# Fitting a minibinder to a DjlA-like domain

The surface this binder covers is a patch of helices and a short loop, where acidic side chains lie among a few hydrophobic ones. It belongs to a co-chaperone DjlA N-terminal domain-containing protein from Cyanophyceae.

Target sequence: MNAASDTLLALLLALNNLEPPMSAEDNAKLFEIGEQLELDPDDWEFIREGLMAIIANNPQLEQQFQMSLNQLATLEEEMKPQLSPTEKEITQAFDRSSSWEIRGEDKAEVKTEAIVKIAIKVLKDDQPTKTTKTLNWIKRVDKLVQPDY

Starting binder, 92 residues: SEEAWIMRLELLLAIKDFIEDILEEYGAEISFEDVLRKYNRYEIEKELRKRLRDKLSEEKIEYLLSQYSTEELIEKLERVFKRLKPKYIEEQ

Predicted complex (target, then binder):
Amino acid sequence: MNAASDTLLALLLALNNLEPPMSAEDNAKLFEIGEQLELDPDDWEFIREGLMAIIANNPQLEQQFQMSLNQLATLEEEMKPQLSPTEKEITQAFDRSSSWEIRGEDKAEVKTEAIVKIAIKVLKDDQPTKTTKTLNWIKRVDKLVQPDY
Amino acid sequence: SEEAWIMRLELLLAIKDFIEDILEEYGAEISFEDVLRKYNRYEIEKELRKRLRDKLSEEKIEYLLSQYSTEELIEKLERVFKRLKPKYIEEQ
Repeated sequence: MNAASDTLLALLLALNNLEPPMSAEDNAKLFEIGEQLELDPDDWEFIREGLMAIIANNPQLEQQFQMSLNQLATLEEEMKPQLSPTEKEITQAFDRSSSWEIRGEDKAEVKTEAIVKIAIKVLKDDQPTKTTKTLNWIKRVDKLVQPDY
Repeated sequence: SEEAWIMRLELLLAIKDFIEDILEEYGAEISFEDVLRKYNRYEIEKELRKRLRDKLSEEKIEYLLSQYSTEELIEKLERVFKRLKPKYIEEQ
């Protein structure tokens, strides 16, 4: 689902740039989004509605999310493959304790699945903003989508 | 809407609890086909209502369950079962 991965990447970029930390209530709502994504990913249209409601109730998050959406939408097509995490970045996200090894293939569908799985891990953490900021993948993408000034 | 999202979340959590109870009772050897031999639509709804009654009003529960055909509800149960069974095995 490219629409889900685009939305989730924009969310992670927004969380990376968010100050101050989110409330415990908002973190709990994000955890529930992560649960739905993990257990019922085909229900994405309703999950997205819940995610948008959470974003709309946090004006600073909403601002960062809209900025991230615009940055991703204006990125040139030849740069878009670089939005996907590398194998090293996936391994870093899961602390190498999980058996997240692809059997020698880096297909687009596998990379899209990795985006969703990383997003689920972040959303289910105690402090998603803090976890997002530790991801080498998100640090690299944030630089990629910034203007060249 | 936010209310529709919350109702779908509560249904998913009830399905999760039901499947976890099945795995706890019957162990990792049970297949989803075995679950369908034990539970028809009526019995599935009974188990879900038990888990929803402290979360949603009876009117909301009736509305929520009416949104799914038997096939749709079974597909949702199967997705949750397939996601939870490996985790249950891993934790054993």

All structures and outcomes here are model predictions, and none has been checked by experiment. Each variant is compared with the template, the best design up to that point. Mutations always refer to the binder.

## Helices 1 and 5 against the acidic patch

Problem: What does p.Lys87Met do in helix 5?

Solution: It is predicted to boost binding, and joins the template. Lys87 forms a salt bridge with target Glu38 but sits near the like charge of target Lys124. Methionine packs against target Glu38 and Leu39. Relieved repulsion and added nonpolar contact probably outweigh the lost bridge.

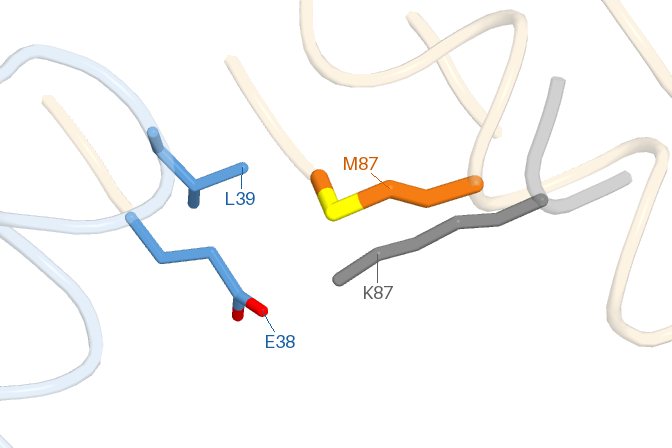
The p.Lys87Met site beside target Glu38 and Leu39, with the old side chain gray, the new one orange and target residues blue. Throughout, dashed lines are the polar contacts of just the one model drawn; the description keeps to bonds found in a majority of the models.

Problem: How does p.Leu9Lys fare in helix 1?

Solution: Predicted binding is essentially unchanged, so Leu9 stays. Both side chains rest on target Glu32 and Gln36, and lysine adds a salt bridge to Glu32. Losses elsewhere may cancel that gain: binder Trp5 gives up its hydrogen bond to target Gln36, and binder Lys16 its bridge to target Glu35.

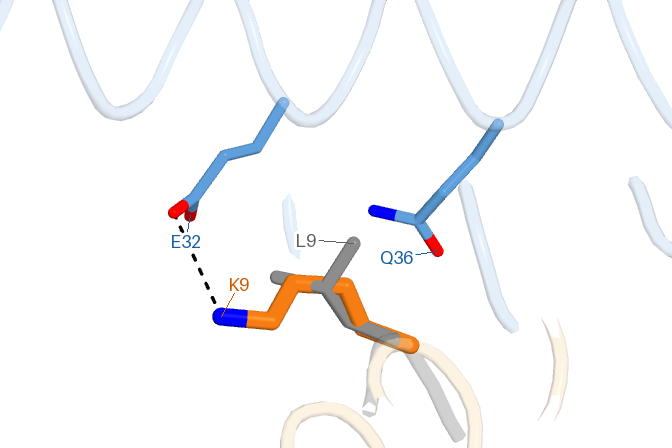
The p.Leu9Lys site with target Glu32 and Gln36.

Problem: What happens with p.Val80Ile in helix 5?

Solution: The modelled interaction gets stronger, and Ile80 is kept. Valine only grazes target Leu39, while isoleucine grazes Asp40 as well. The benefit may be indirect, since binder Arg83 gains a hydrogen bond to the backbone of target Leu39 and a salt bridge to Asp42. Binder Trp5 also picks up target Lys29.

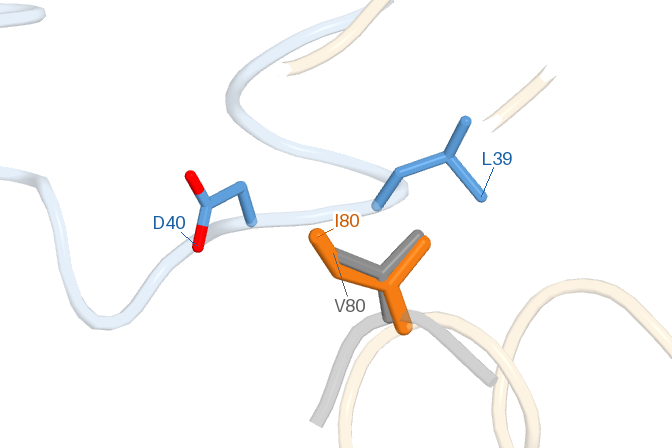
The p.Val80Ile site with target Leu39 and Asp40.

Problem: What if p.Leu9Lys is paired with p.Leu12Phe in helix 1?

Solution: The pair is superior by the score, and both enter the template. Lys9 again bridges to target Glu32. Phe12 keeps leucine's contacts with target Gln36, Leu39 and Asp40, and its broader ring also reaches Glu35. Binder Trp5 settles against target Phe46, Glu49 and Ala53, while binder Glu2 loses its contacts. Lysine alone made no difference on an earlier template, which suggests the ring matters, but p.Leu12Phe is not tested by itself.

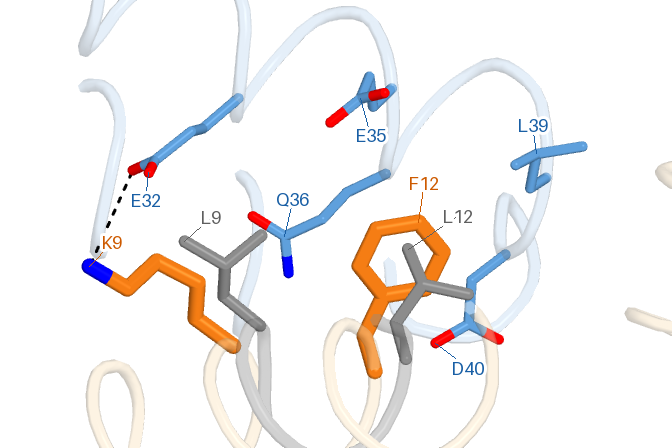
The p.Leu9Lys and p.Leu12Phe sites with target Glu32, Glu35, Gln36, Leu39 and Asp40.

## The arginines around the target's loop

Problem: What is the effect of p.Arg8Leu in helix 1?

Solution: Predicted binding is sharply reduced, and Arg8 stays. Arginine both pairs with target Asp43 and lies against Phe46, whereas leucine keeps only the Phe46 contact. Binder Ala4 and Trp5 lose packing too. New salt bridges from helix 5 do not compensate, suggesting that Arg8 helps seat helix 1.

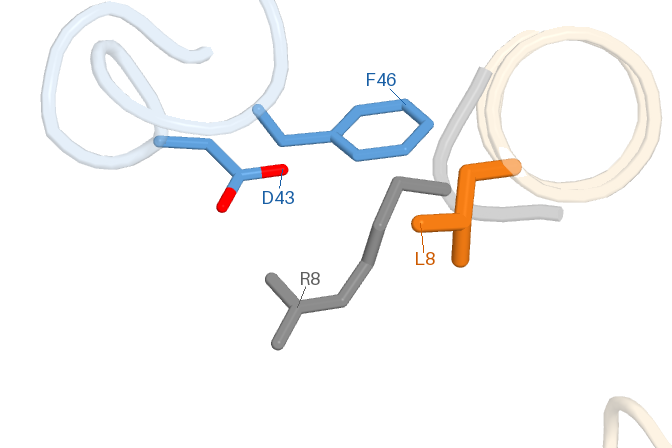
The p.Arg8Leu site with target Asp43 and Phe46.

Problem: How does p.Arg83Leu compare in helix 5?

Solution: The score is about level, leaving the template as it is. In this template Arg83 packs on target Leu39 and Pro41 without a steady salt bridge. Leucine covers the same two residues, so the charge appears dispensable.

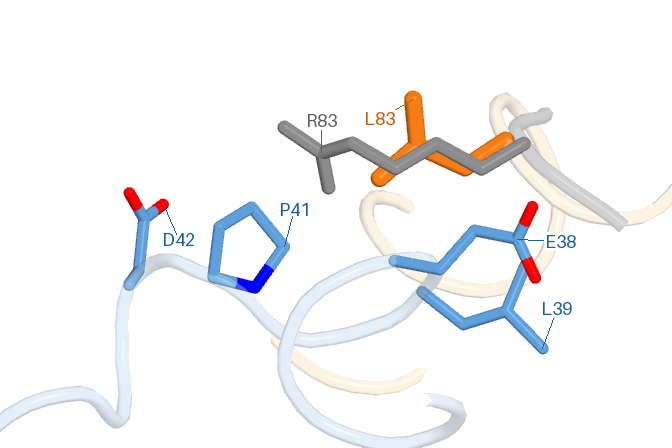
The p.Arg83Leu site with target Glu38, Leu39, Pro41 and Asp42.

Problem: And p.Arg79Met, one turn earlier?

Solution: The calculation shows no real preference, so Arg79 remains. Its salt bridge to target Asp42 disappears, and methionine merely brushes Leu39. Neighbors may make up the difference: binder Lys76 gains a bridge to target Asp43, and binder Arg83 a hydrogen bond to the backbone of target Leu39.

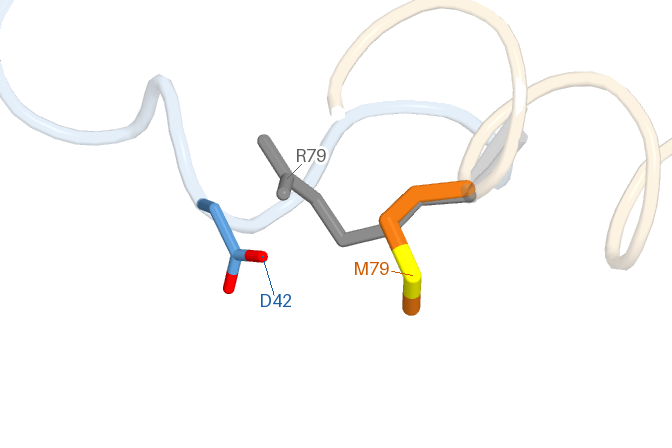
The p.Arg79Met site with target Asp42.

Problem: What does p.Arg83Val do in the same helix?

Solution: It is disfavored by the calculation and dropped. Valine touches target Leu39 but misses Pro41, which arginine and leucine both reach. Length seems to count here, and valine's weaker preference for helices may add to the cost.

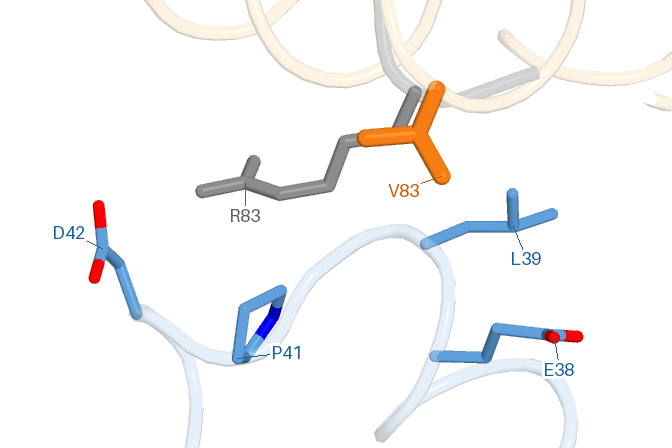
The p.Arg83Val site with target Glu38, Leu39, Pro41 and Asp42.

Problem: How do p.Arg8Gln and p.Phe12Leu perform together in helix 1?

Solution: They are predicted to diminish binding greatly, and neither is kept. Gln8 still contacts target Asp43 and Phe46, but a neutral hydrogen bond replaces the salt bridge. Leu12 holds only target Gln36, losing Glu35, Leu39 and Asp40. Binder Trp5 shifts from target Phe46, Glu49 and Ala53 toward Ile33 and Gln36. The penalty cannot be assigned to either mutation alone.

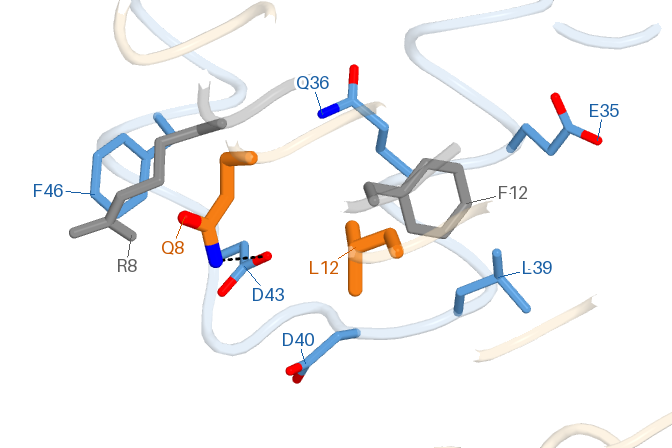
The p.Arg8Gln and p.Phe12Leu sites with target Glu35, Gln36, Leu39, Asp40, Asp43 and Phe46.

## Helix 1 and the N-terminus

Problem: What comes of p.Leu13Met in helix 1?

Solution: The modelled interaction holds steady, and Leu13 is retained. Leucine skims target Glu32 and Glu35, while methionine packs on Glu32. This peripheral contact apparently adds little.

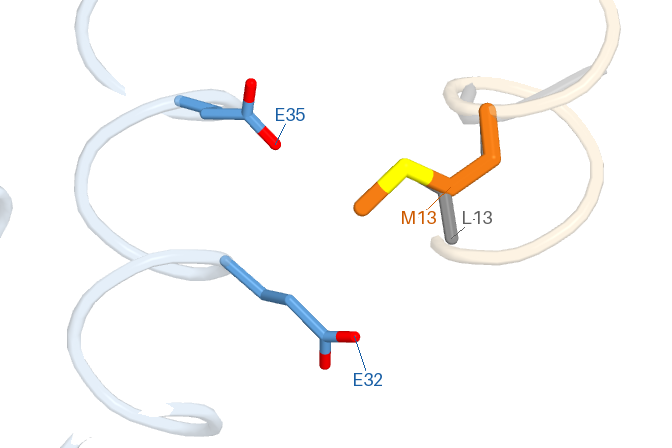
The p.Leu13Met site with target Glu32 and Glu35.

Problem: What about p.Ser1Phe, in the N-terminal loop?

Solution: Predicted binding hardly moves, so Ser1 stays. Serine has only a glancing contact with target Glu49, and phenylalanine finds no lasting partner. A large ring presumably offers little without a surface to lie on.

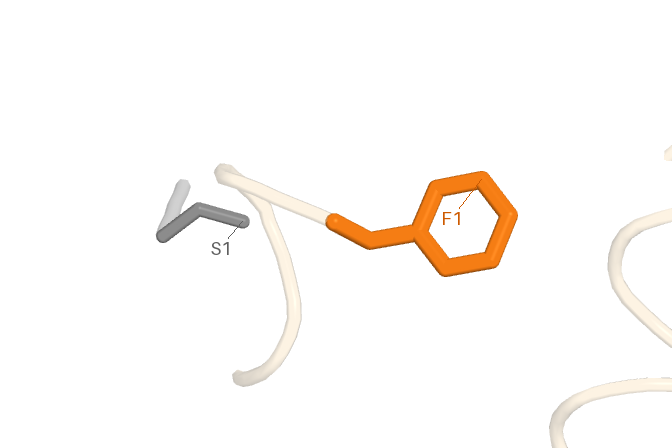
The p.Ser1Phe site, with the old binder laid onto the new pose and no target residue close enough to draw.

Problem: How does helix 1 respond to p.Phe12Gln?

Solution: This variant is inferior by the score and is set aside. Glutamine trades the ring's packing across target Glu35, Gln36, Leu39 and Asp40 for a hydrogen bond to Gln36. Binder Lys16 also loses its bridge to target Glu35. Although this patch is largely polar, broad packing seems to suit it better.

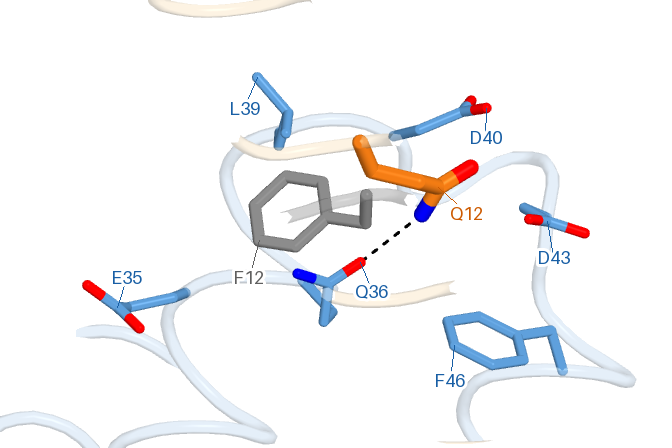
The p.Phe12Gln site with target Glu35, Gln36, Leu39, Asp40, Asp43 and Phe46.

## Packing around target Leu39 and Phe46

Problem: What does p.Leu84Met change in helix 5?

Solution: Predicted binding is much the same, and the template keeps leucine. Methionine packs on target Leu39 just as leucine does, and its flexible chain finds no additional partner.

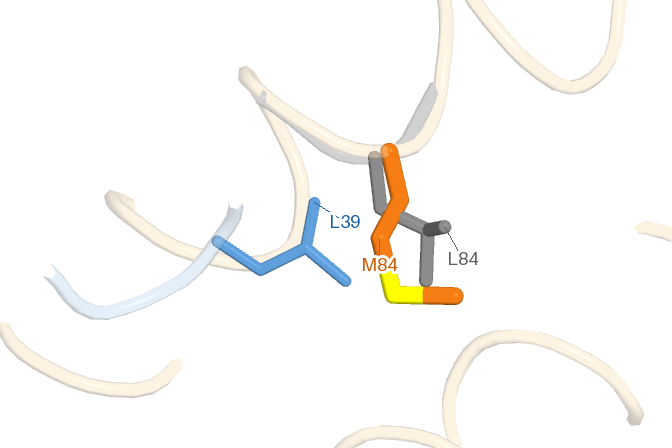
The p.Leu84Met site with target Leu39.

Problem: And p.Leu84Ile at the same position?

Solution: It roughly ties by the score, so Leu84 stays. Isoleucine also preserves the contact with target Leu39, suggesting that several similarly sized hydrophobic side chains can serve here.

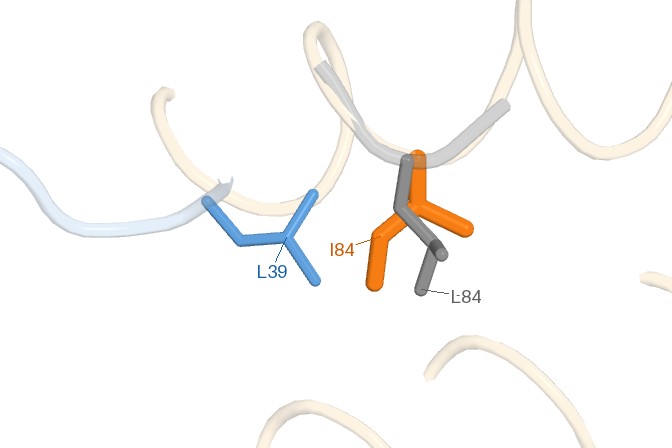
The p.Leu84Ile site with target Leu39.

Problem: What follows from p.Trp5Gln in helix 1?

Solution: The modelled interaction gets weaker, and Trp5 is retained. Tryptophan spans target Phe46, Glu49, Gly50 and Ala53, while glutamine keeps only Glu49 and Gly50. The small glycine and alanine probably leave room for a broad ring, a space glutamine cannot fill.

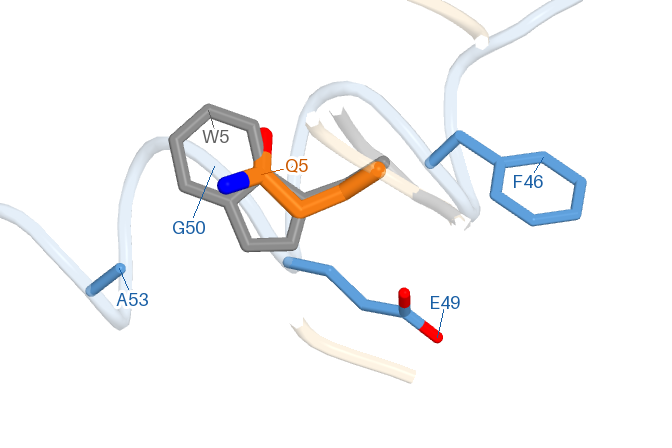
The p.Trp5Gln site with target Phe46, Glu49, Gly50 and Ala53.

## The assembled interface

The best design carries p.Leu9Lys, p.Leu12Phe, p.Val80Ile and p.Lys87Met. It is far superior to the start by the score, and its interface is predicted with confidence.

Final binder: SEEAWIMRKELFLAIKDFIEDILEEYGAEISFEDVLRKYNRYEIEKELRKRLRDKLSEEKIEYLLSQYSTEELIEKLERIFKRLKPMYIEEQ

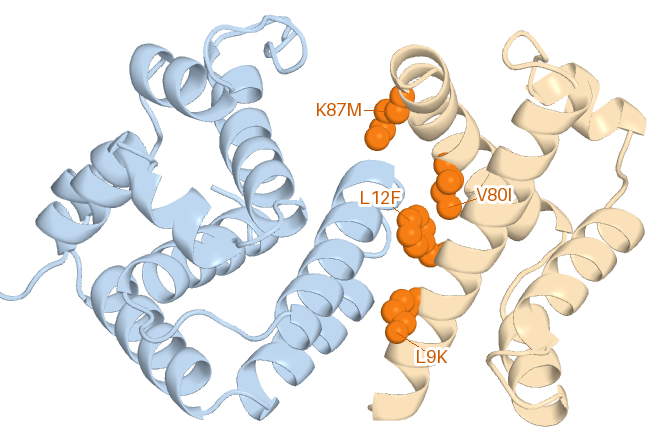
The whole final complex, with the target pale blue, the binder pale orange and side chains that differ from the start as orange spheres.

On binder helix 1, the predictions favor two aromatic rings with a positive charge between them. Trp5 covers the target surface from Phe46 to Ala53, Arg8 pairs with target Asp43, and Phe12 lies across target Glu35, Gln36, Leu39 and Asp40. Binder Lys9 and Lys16 complement target Glu32 and Glu35, though Lys9 shows no benefit alone.

On binder helix 5, they favor nonpolar packing around target Leu39: isoleucine at 80, leucine or a similar residue at 84, methionine at 87, and a side chain at 83 long enough to reach target Pro41. The charges at 79 and 83 each appear optional, and the mutations tried at 1 and 13 bring no gain.

The calculations argue against removing the binder's charge at 8, replacing either ring with glutamine, shortening 83 to valine, or keeping lysine at 87 near target Lys124.